Student: The target is muconolactone delta-isomerase from Actinomycetes: MREFLVEITTSVPEGTSQDEIEERRAAEAVRARELAAAGHLARLWRPVGEKRSIGVWRAADERELHEKVLDTLPLRPWMTARVTALEPHPNDPGPA

The starting nanobody, numbered sequentially, is: EVQLVESGGGLVQAGGSLRLSCVASGITVGTSFLAWYRQPPGNERDWVATIGRSFTDYADSVKGRFTVSRDNAKNTLYLQMNSLEPEDTATYYCWDLMRKIWGQGTLVTVSS

Tutor: All the structures and binding effects here come from computation rather than measurement.

Student: Does F33G/F55I do anything to predicted binding at all?

Tutor: Yes, it weakens it sharply. The binder's F33, in CDR1, rests on target A27, while F55, in CDR2, lies against target E23 and R24. With both rings gone, the variant has no reliable placement. Lost packing surface is a plausible cause, but neither mutation can be blamed alone.

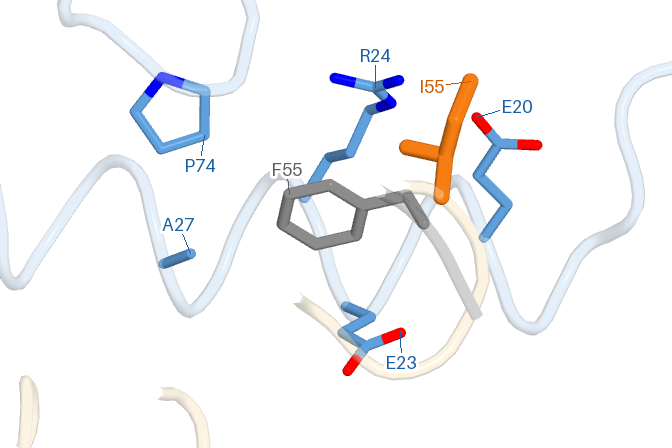
F55I, laid onto the earlier pose near E23 and R24, with the old side chain gray, the new one orange and target residues blue. Throughout, dashed lines are the polar contacts of just the one model drawn; some don't hold up in repeat predictions, and the text doesn't count them.

Student: Does F55W strengthen the nanobody's predicted binding?

Tutor: No, it gets weaker. Tryptophan keeps an aromatic ring where F55 meets target E23 and R24, yet the model cannot place this variant with confidence. The larger ring may fit these surroundings poorly.

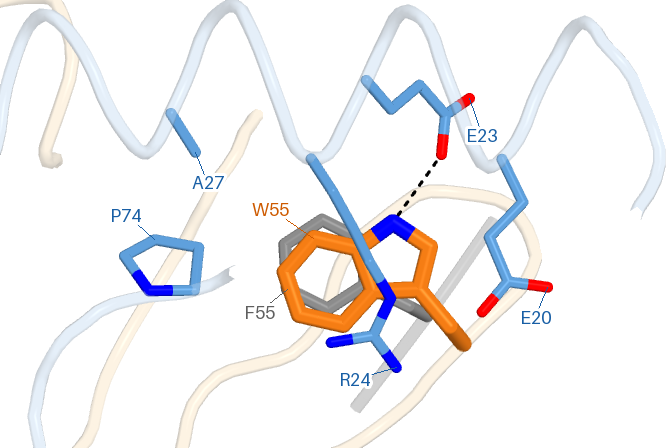
F55W beside target E20, E23 and R24.

Student: Is F55N bad news for binding?

Tutor: Yes, predicted binding suffers badly, and no dependable pose emerges. Target E23 and R24 have charged tips, but their carbon stems offer a surface for a ring. A small, polar asparagine probably covers it poorly.

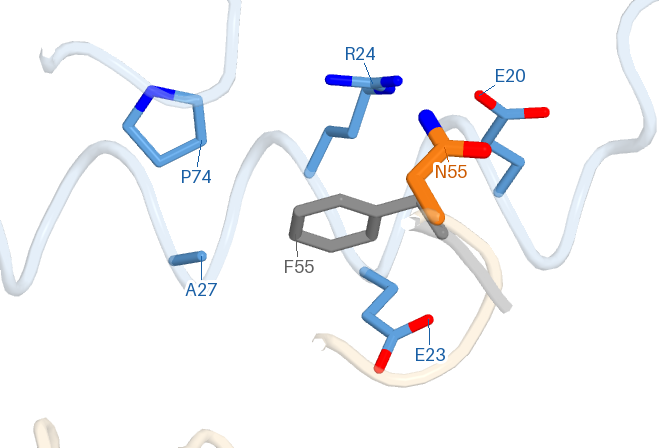
F55N, laid onto the earlier pose near target E23 and R24.

Student: Does predicted binding rise after L97I?

Tutor: No, it falls steeply. The binder's L97, in CDR3, only grazes target V30 and E34, yet with isoleucine the docking becomes uncertain. Such light contacts don't explain so large a loss. The starting sequence remains the working design.

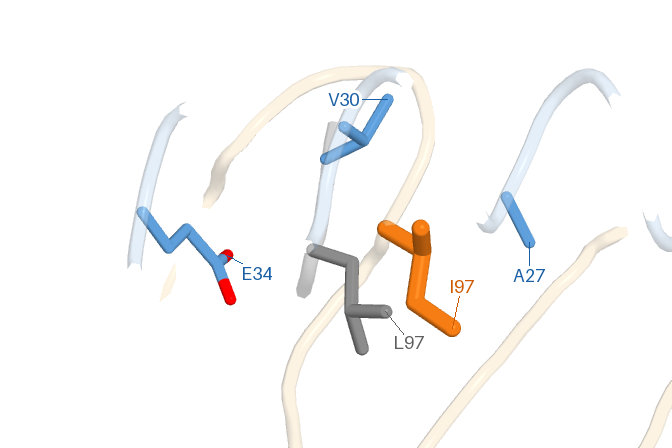
L97I near target A27, V30 and E34.

Student: In the model, does F33L tighten or loosen the complex?

Tutor: It tightens it greatly. Leucine sits on target A27 just as phenylalanine does, and the binder's R53 gains a salt bridge to target E23. A smaller hydrophobic side chain may let the neighboring loop settle better against the target helix. This becomes the working design.

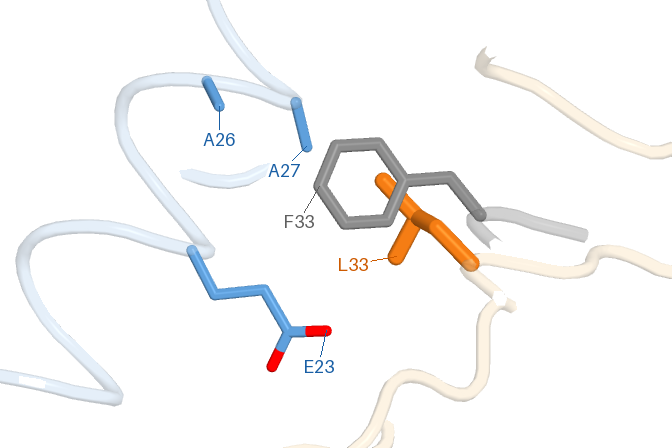
F33L beside target E23, A26 and A27.

Student: Where does D57S belong: stronger binder, weaker binder or no change?

Tutor: Weaker binder, by prediction. The binder's D57, in CDR2, forms a salt bridge with target R24, and serine reduces that to a hydrogen bond. The binder's W95 gains contact with target E34, but apparently too little to repay the lost charge pairing.

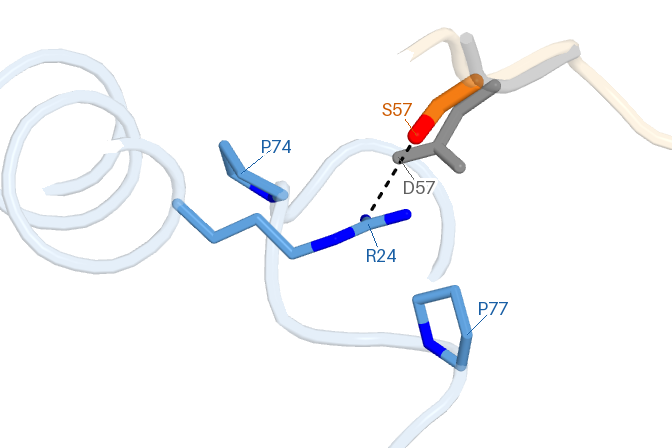
D57S near target R24, P74 and P77.

Student: Does S54Q/F55K have any effect on binding?

Tutor: Yes, it is predicted to weaken it greatly. In the working design, S54 hydrogen-bonds to target E23, and F55 lies across target E20, E23 and R24. The variant finds no convincing pose. Lysine might seem suited to the glutamates, but it gives up the ring and brings positive charge near R24. The two mutations' effects can't be separated.

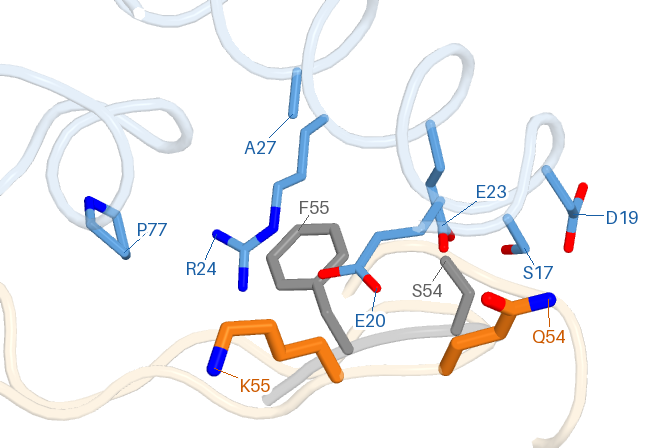
S54Q/F55K, laid onto the earlier pose near target E20, E23 and R24.

Student: Does L97F strengthen binding?

Tutor: No, modelled binding gets weaker. Phenylalanine presses against target V30, which leucine only brushes, and the binder's W95 engages target E34. However, the binder's K100 ends up near target R33, and repulsion between those positive charges may offset the extra packing.

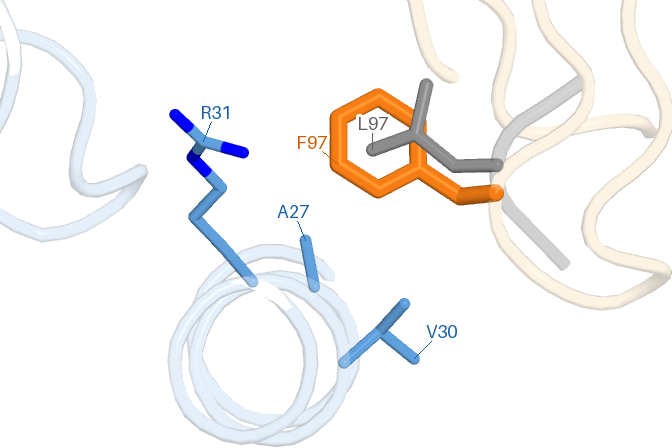
L97F beside target A27, V30 and R31.

Student: Is W95R bad news for the complex?

Tutor: No, good news: predicted binding rises. The binder's W95, in CDR3, hardly reaches target E34, whereas arginine forms a salt bridge with it. Framework Y37 also gains a hydrogen bond and packing there, and framework E44 bonds to target H40, though the binder's M98 leaves target V30. The acidic E34 seems to suit a long, positive partner. W95R joins F33L in the working design.

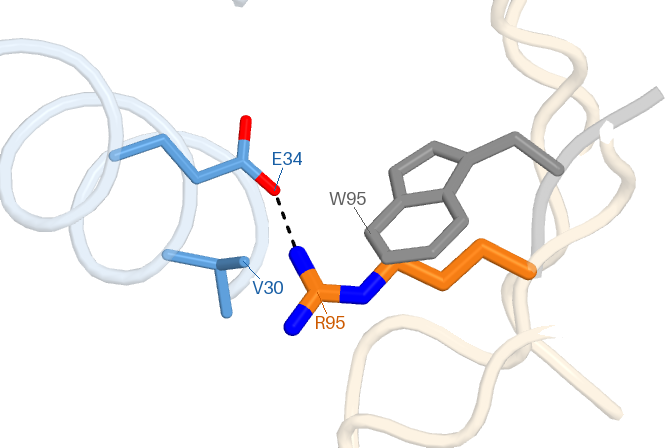
W95R near target V30 and E34.

Student: On this background, does binding rise after F55W?

Tutor: No, it falls in the prediction. Tryptophan keeps the packing on target E23 and R24, reaches E20 and hydrogen-bonds to E23. But the binder's S54 loses its packing on E20 and its backbone bond to E23, and the framework bond to target H40 disappears. The ring's gains seem to come at its neighbor's expense.

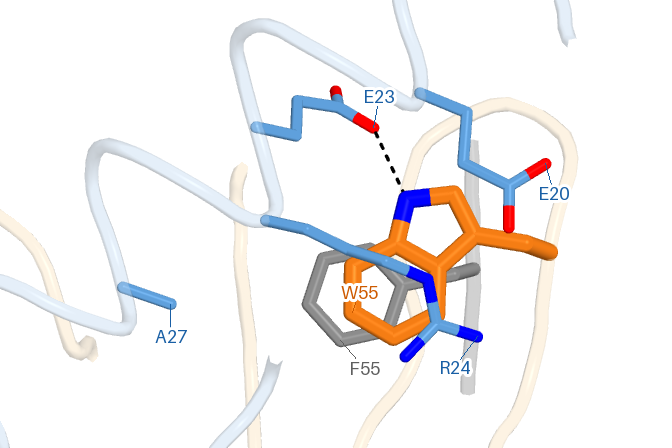
F55W against target E20, E23, R24 and A27.

Student: Does R53K/S54L tighten or loosen the modelled complex?

Tutor: It loosens it. The binder's R53 makes salt bridges with target D19 and E23, while lysine keeps only the backbone bond to E23. Leucine at 54 leans on target D19 and E20 but lacks serine's side-chain bond to E23. This acidic patch probably prefers the original polar partners, though either mutation could be responsible.

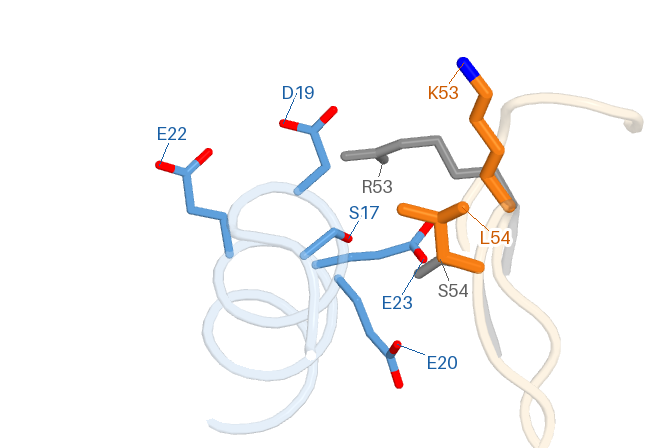
R53K/S54L near target D19, E20 and E23.

Student: Which bin for F55S/D57E: stronger, weaker or unchanged?

Tutor: A much weaker predicted binder. Glutamate preserves the salt bridge to target R24 and touches target P77, while serine trades the ring's packing for a hydrogen bond to R24. The binder's L33 also loses contact with target E23, and Y37 with target E34. I suspect the missing ring, given the other mutations at 55, but this pair doesn't isolate it.

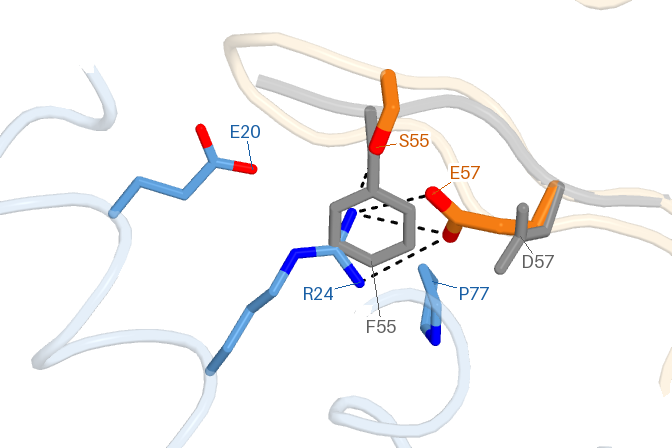
F55S/D57E near target E20, R24 and P77, with the old binder laid onto the new pose.

Student: Does D57N do anything to binding?

Tutor: Yes, the model says it weakens it. Asparagine is about the size of aspartate but uncharged. It loses the salt bridge to target R24 and merely skims target T72, L73 and P74, and the framework bond to target H40 goes too. Nothing appears to replace those interactions.

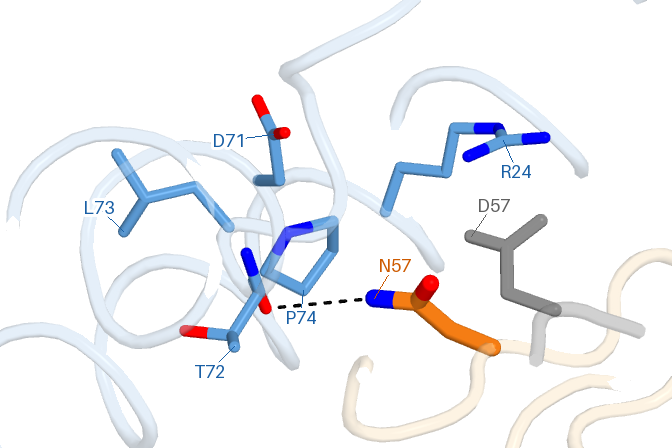
D57N near target R24, T72, L73 and P74.

Student: Does F55D make binding stronger?

Tutor: No, it is expected to be far weaker, with no trustworthy pose. Aspartate could in principle pair with target R24, but it removes the ring and puts negative charge near target E20 and E23, which probably repel it.

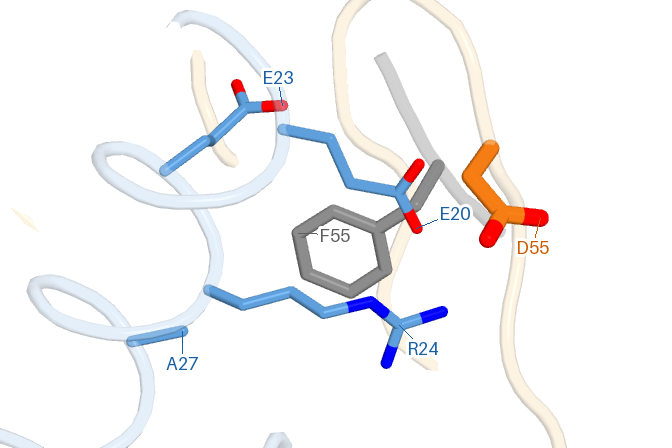
F55D, laid onto the earlier pose near target E20, E23 and R24.

Student: Is L33F/F55W bad news?

Tutor: Yes, predicted binding suffers heavily. The binder's L33 fits against target E23 and A27, next to where F55 packs, and enlarging both leaves the pose unresolved. F55W alone costs less on this background, so restoring phenylalanine at 33 seems to add harm, perhaps through crowding.

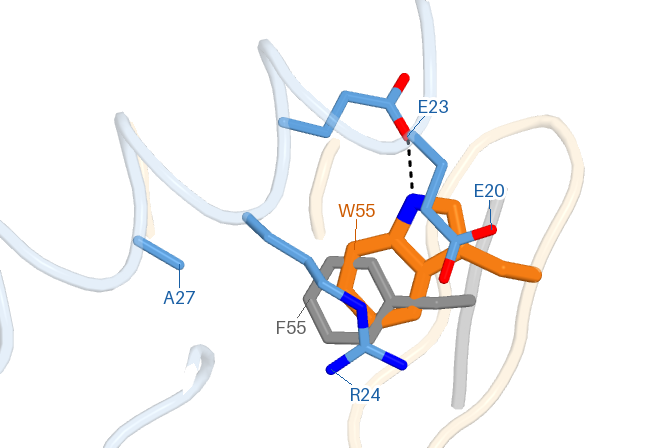
F55W near target E20, E23, R24 and A27.

Student: With L33 and R95 in place, does binding rise after F55N?

Tutor: No, computed binding falls a long way. Asparagine abandons target E23 and R24 to hydrogen-bond with target T16 and E20, and the binder shifts. Its L33 leaves target A27 for R24, and its Y37 loses target E34. That suggests the ring helps hold the whole interface in register.

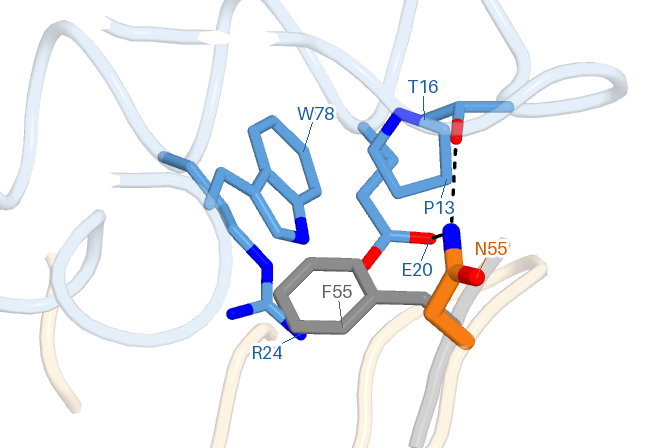
F55N near target T16, E20 and R24, with the old binder laid onto the new pose.

Student: Does F55W/D57N tighten or loosen the complex in the model?

Tutor: It tightens it. The pose shifts, and W55 extends beyond target E23 and R24 to cover E20, A27 and P74, also hydrogen-bonding to E23. N57 gives up the R24 salt bridge for a hydrogen bond to the backbone of target T72. Framework W47 gains packing on target R31, though framework D46 loses its salt bridge to target K68.

Each mutation alone lowers predicted binding on this same background, so the gain belongs to the pair. Perhaps releasing R24 lets the binder move to where the larger ring fits. Both enter the working design.

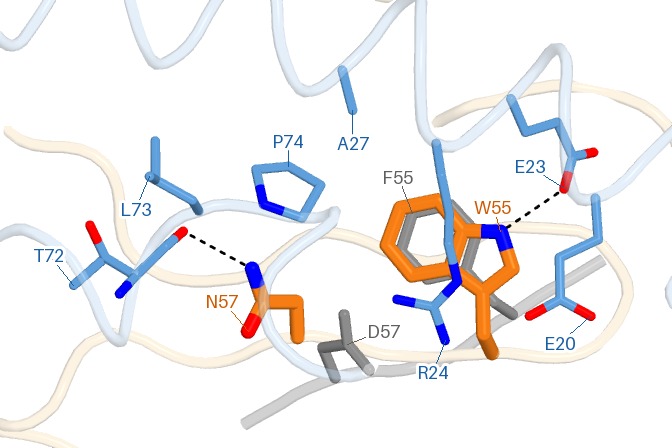
F55W/D57N among target E20, E23, R24, A27, T72 and P74.

Student: How would you sort N57R/L97R: stronger, weaker or no change?

Tutor: Much weaker, as predicted, and without a credible pose. The mutations replace N57, which bonds to the backbone of target T72, and L97, which now rests on target A27. Long, positive side chains may clash or be repelled near target R24 and R31, but their separate effects are unknown.

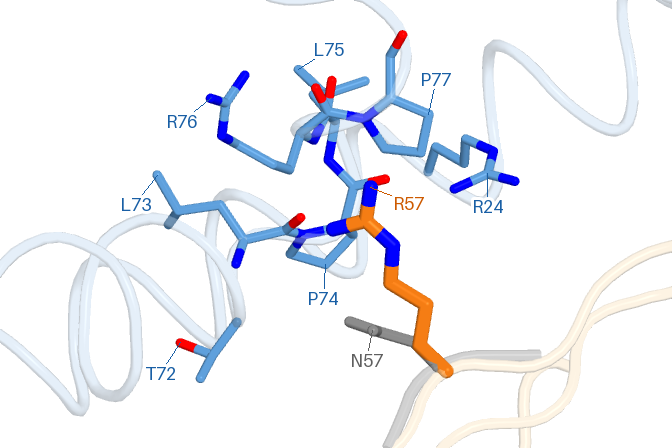
N57R, laid onto the earlier pose near target R24, T72 and P74.

Student: So which design comes out best?

Tutor: The one carrying F33L/F55W/D57N/W95R, with a confidently modelled interface and far better predicted binding than the start: EVQLVESGGGLVQAGGSLRLSCVASGITVGTSLLAWYRQPPGNERDWVATIGRSWTNYADSVKGRFTVSRDNAKNTLYLQMNSLEPEDTATYYCRDLMRKIWGQGTLVTVSS

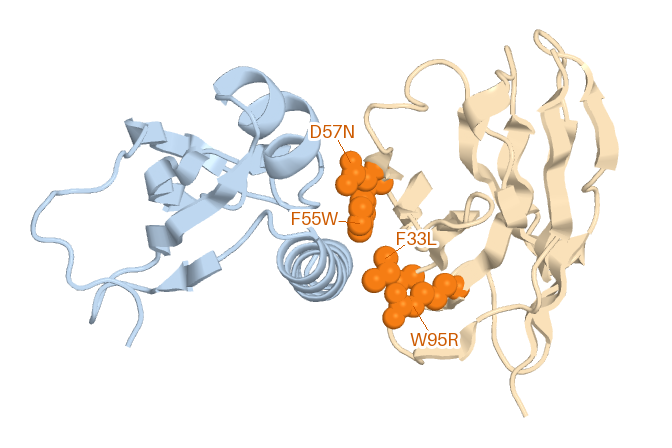
The final complex, with the target pale blue, the binder pale orange and side chains that differ from the start as orange spheres.

Student: What does this target want from a binder?

Tutor: The predictions favor hydrophobic packing on the helical surface around target E23, R24 and A27, flanked by positive partners for its acidic residues. On the binder, that means leucine rather than phenylalanine at 33 and an aromatic ring at 55. Positions 55 and 57 go together: phenylalanine with an aspartate that pairs with target R24 or, better, tryptophan with an asparagine that reaches the backbone of target T72.

They also favor arginine at 53 for target D19 and E23, and arginine at 95 for target E34, supported by the binder's Y37. Serine at 54 suits the nearby glutamates, although it is only ever changed alongside another residue, and leucine outperforms the alternatives tried at 97.

The changes to avoid, by these predictions, are small or charged residues at 55, large rings at both 33 and 55, and removing the charge at 57 while 55 is still phenylalanine.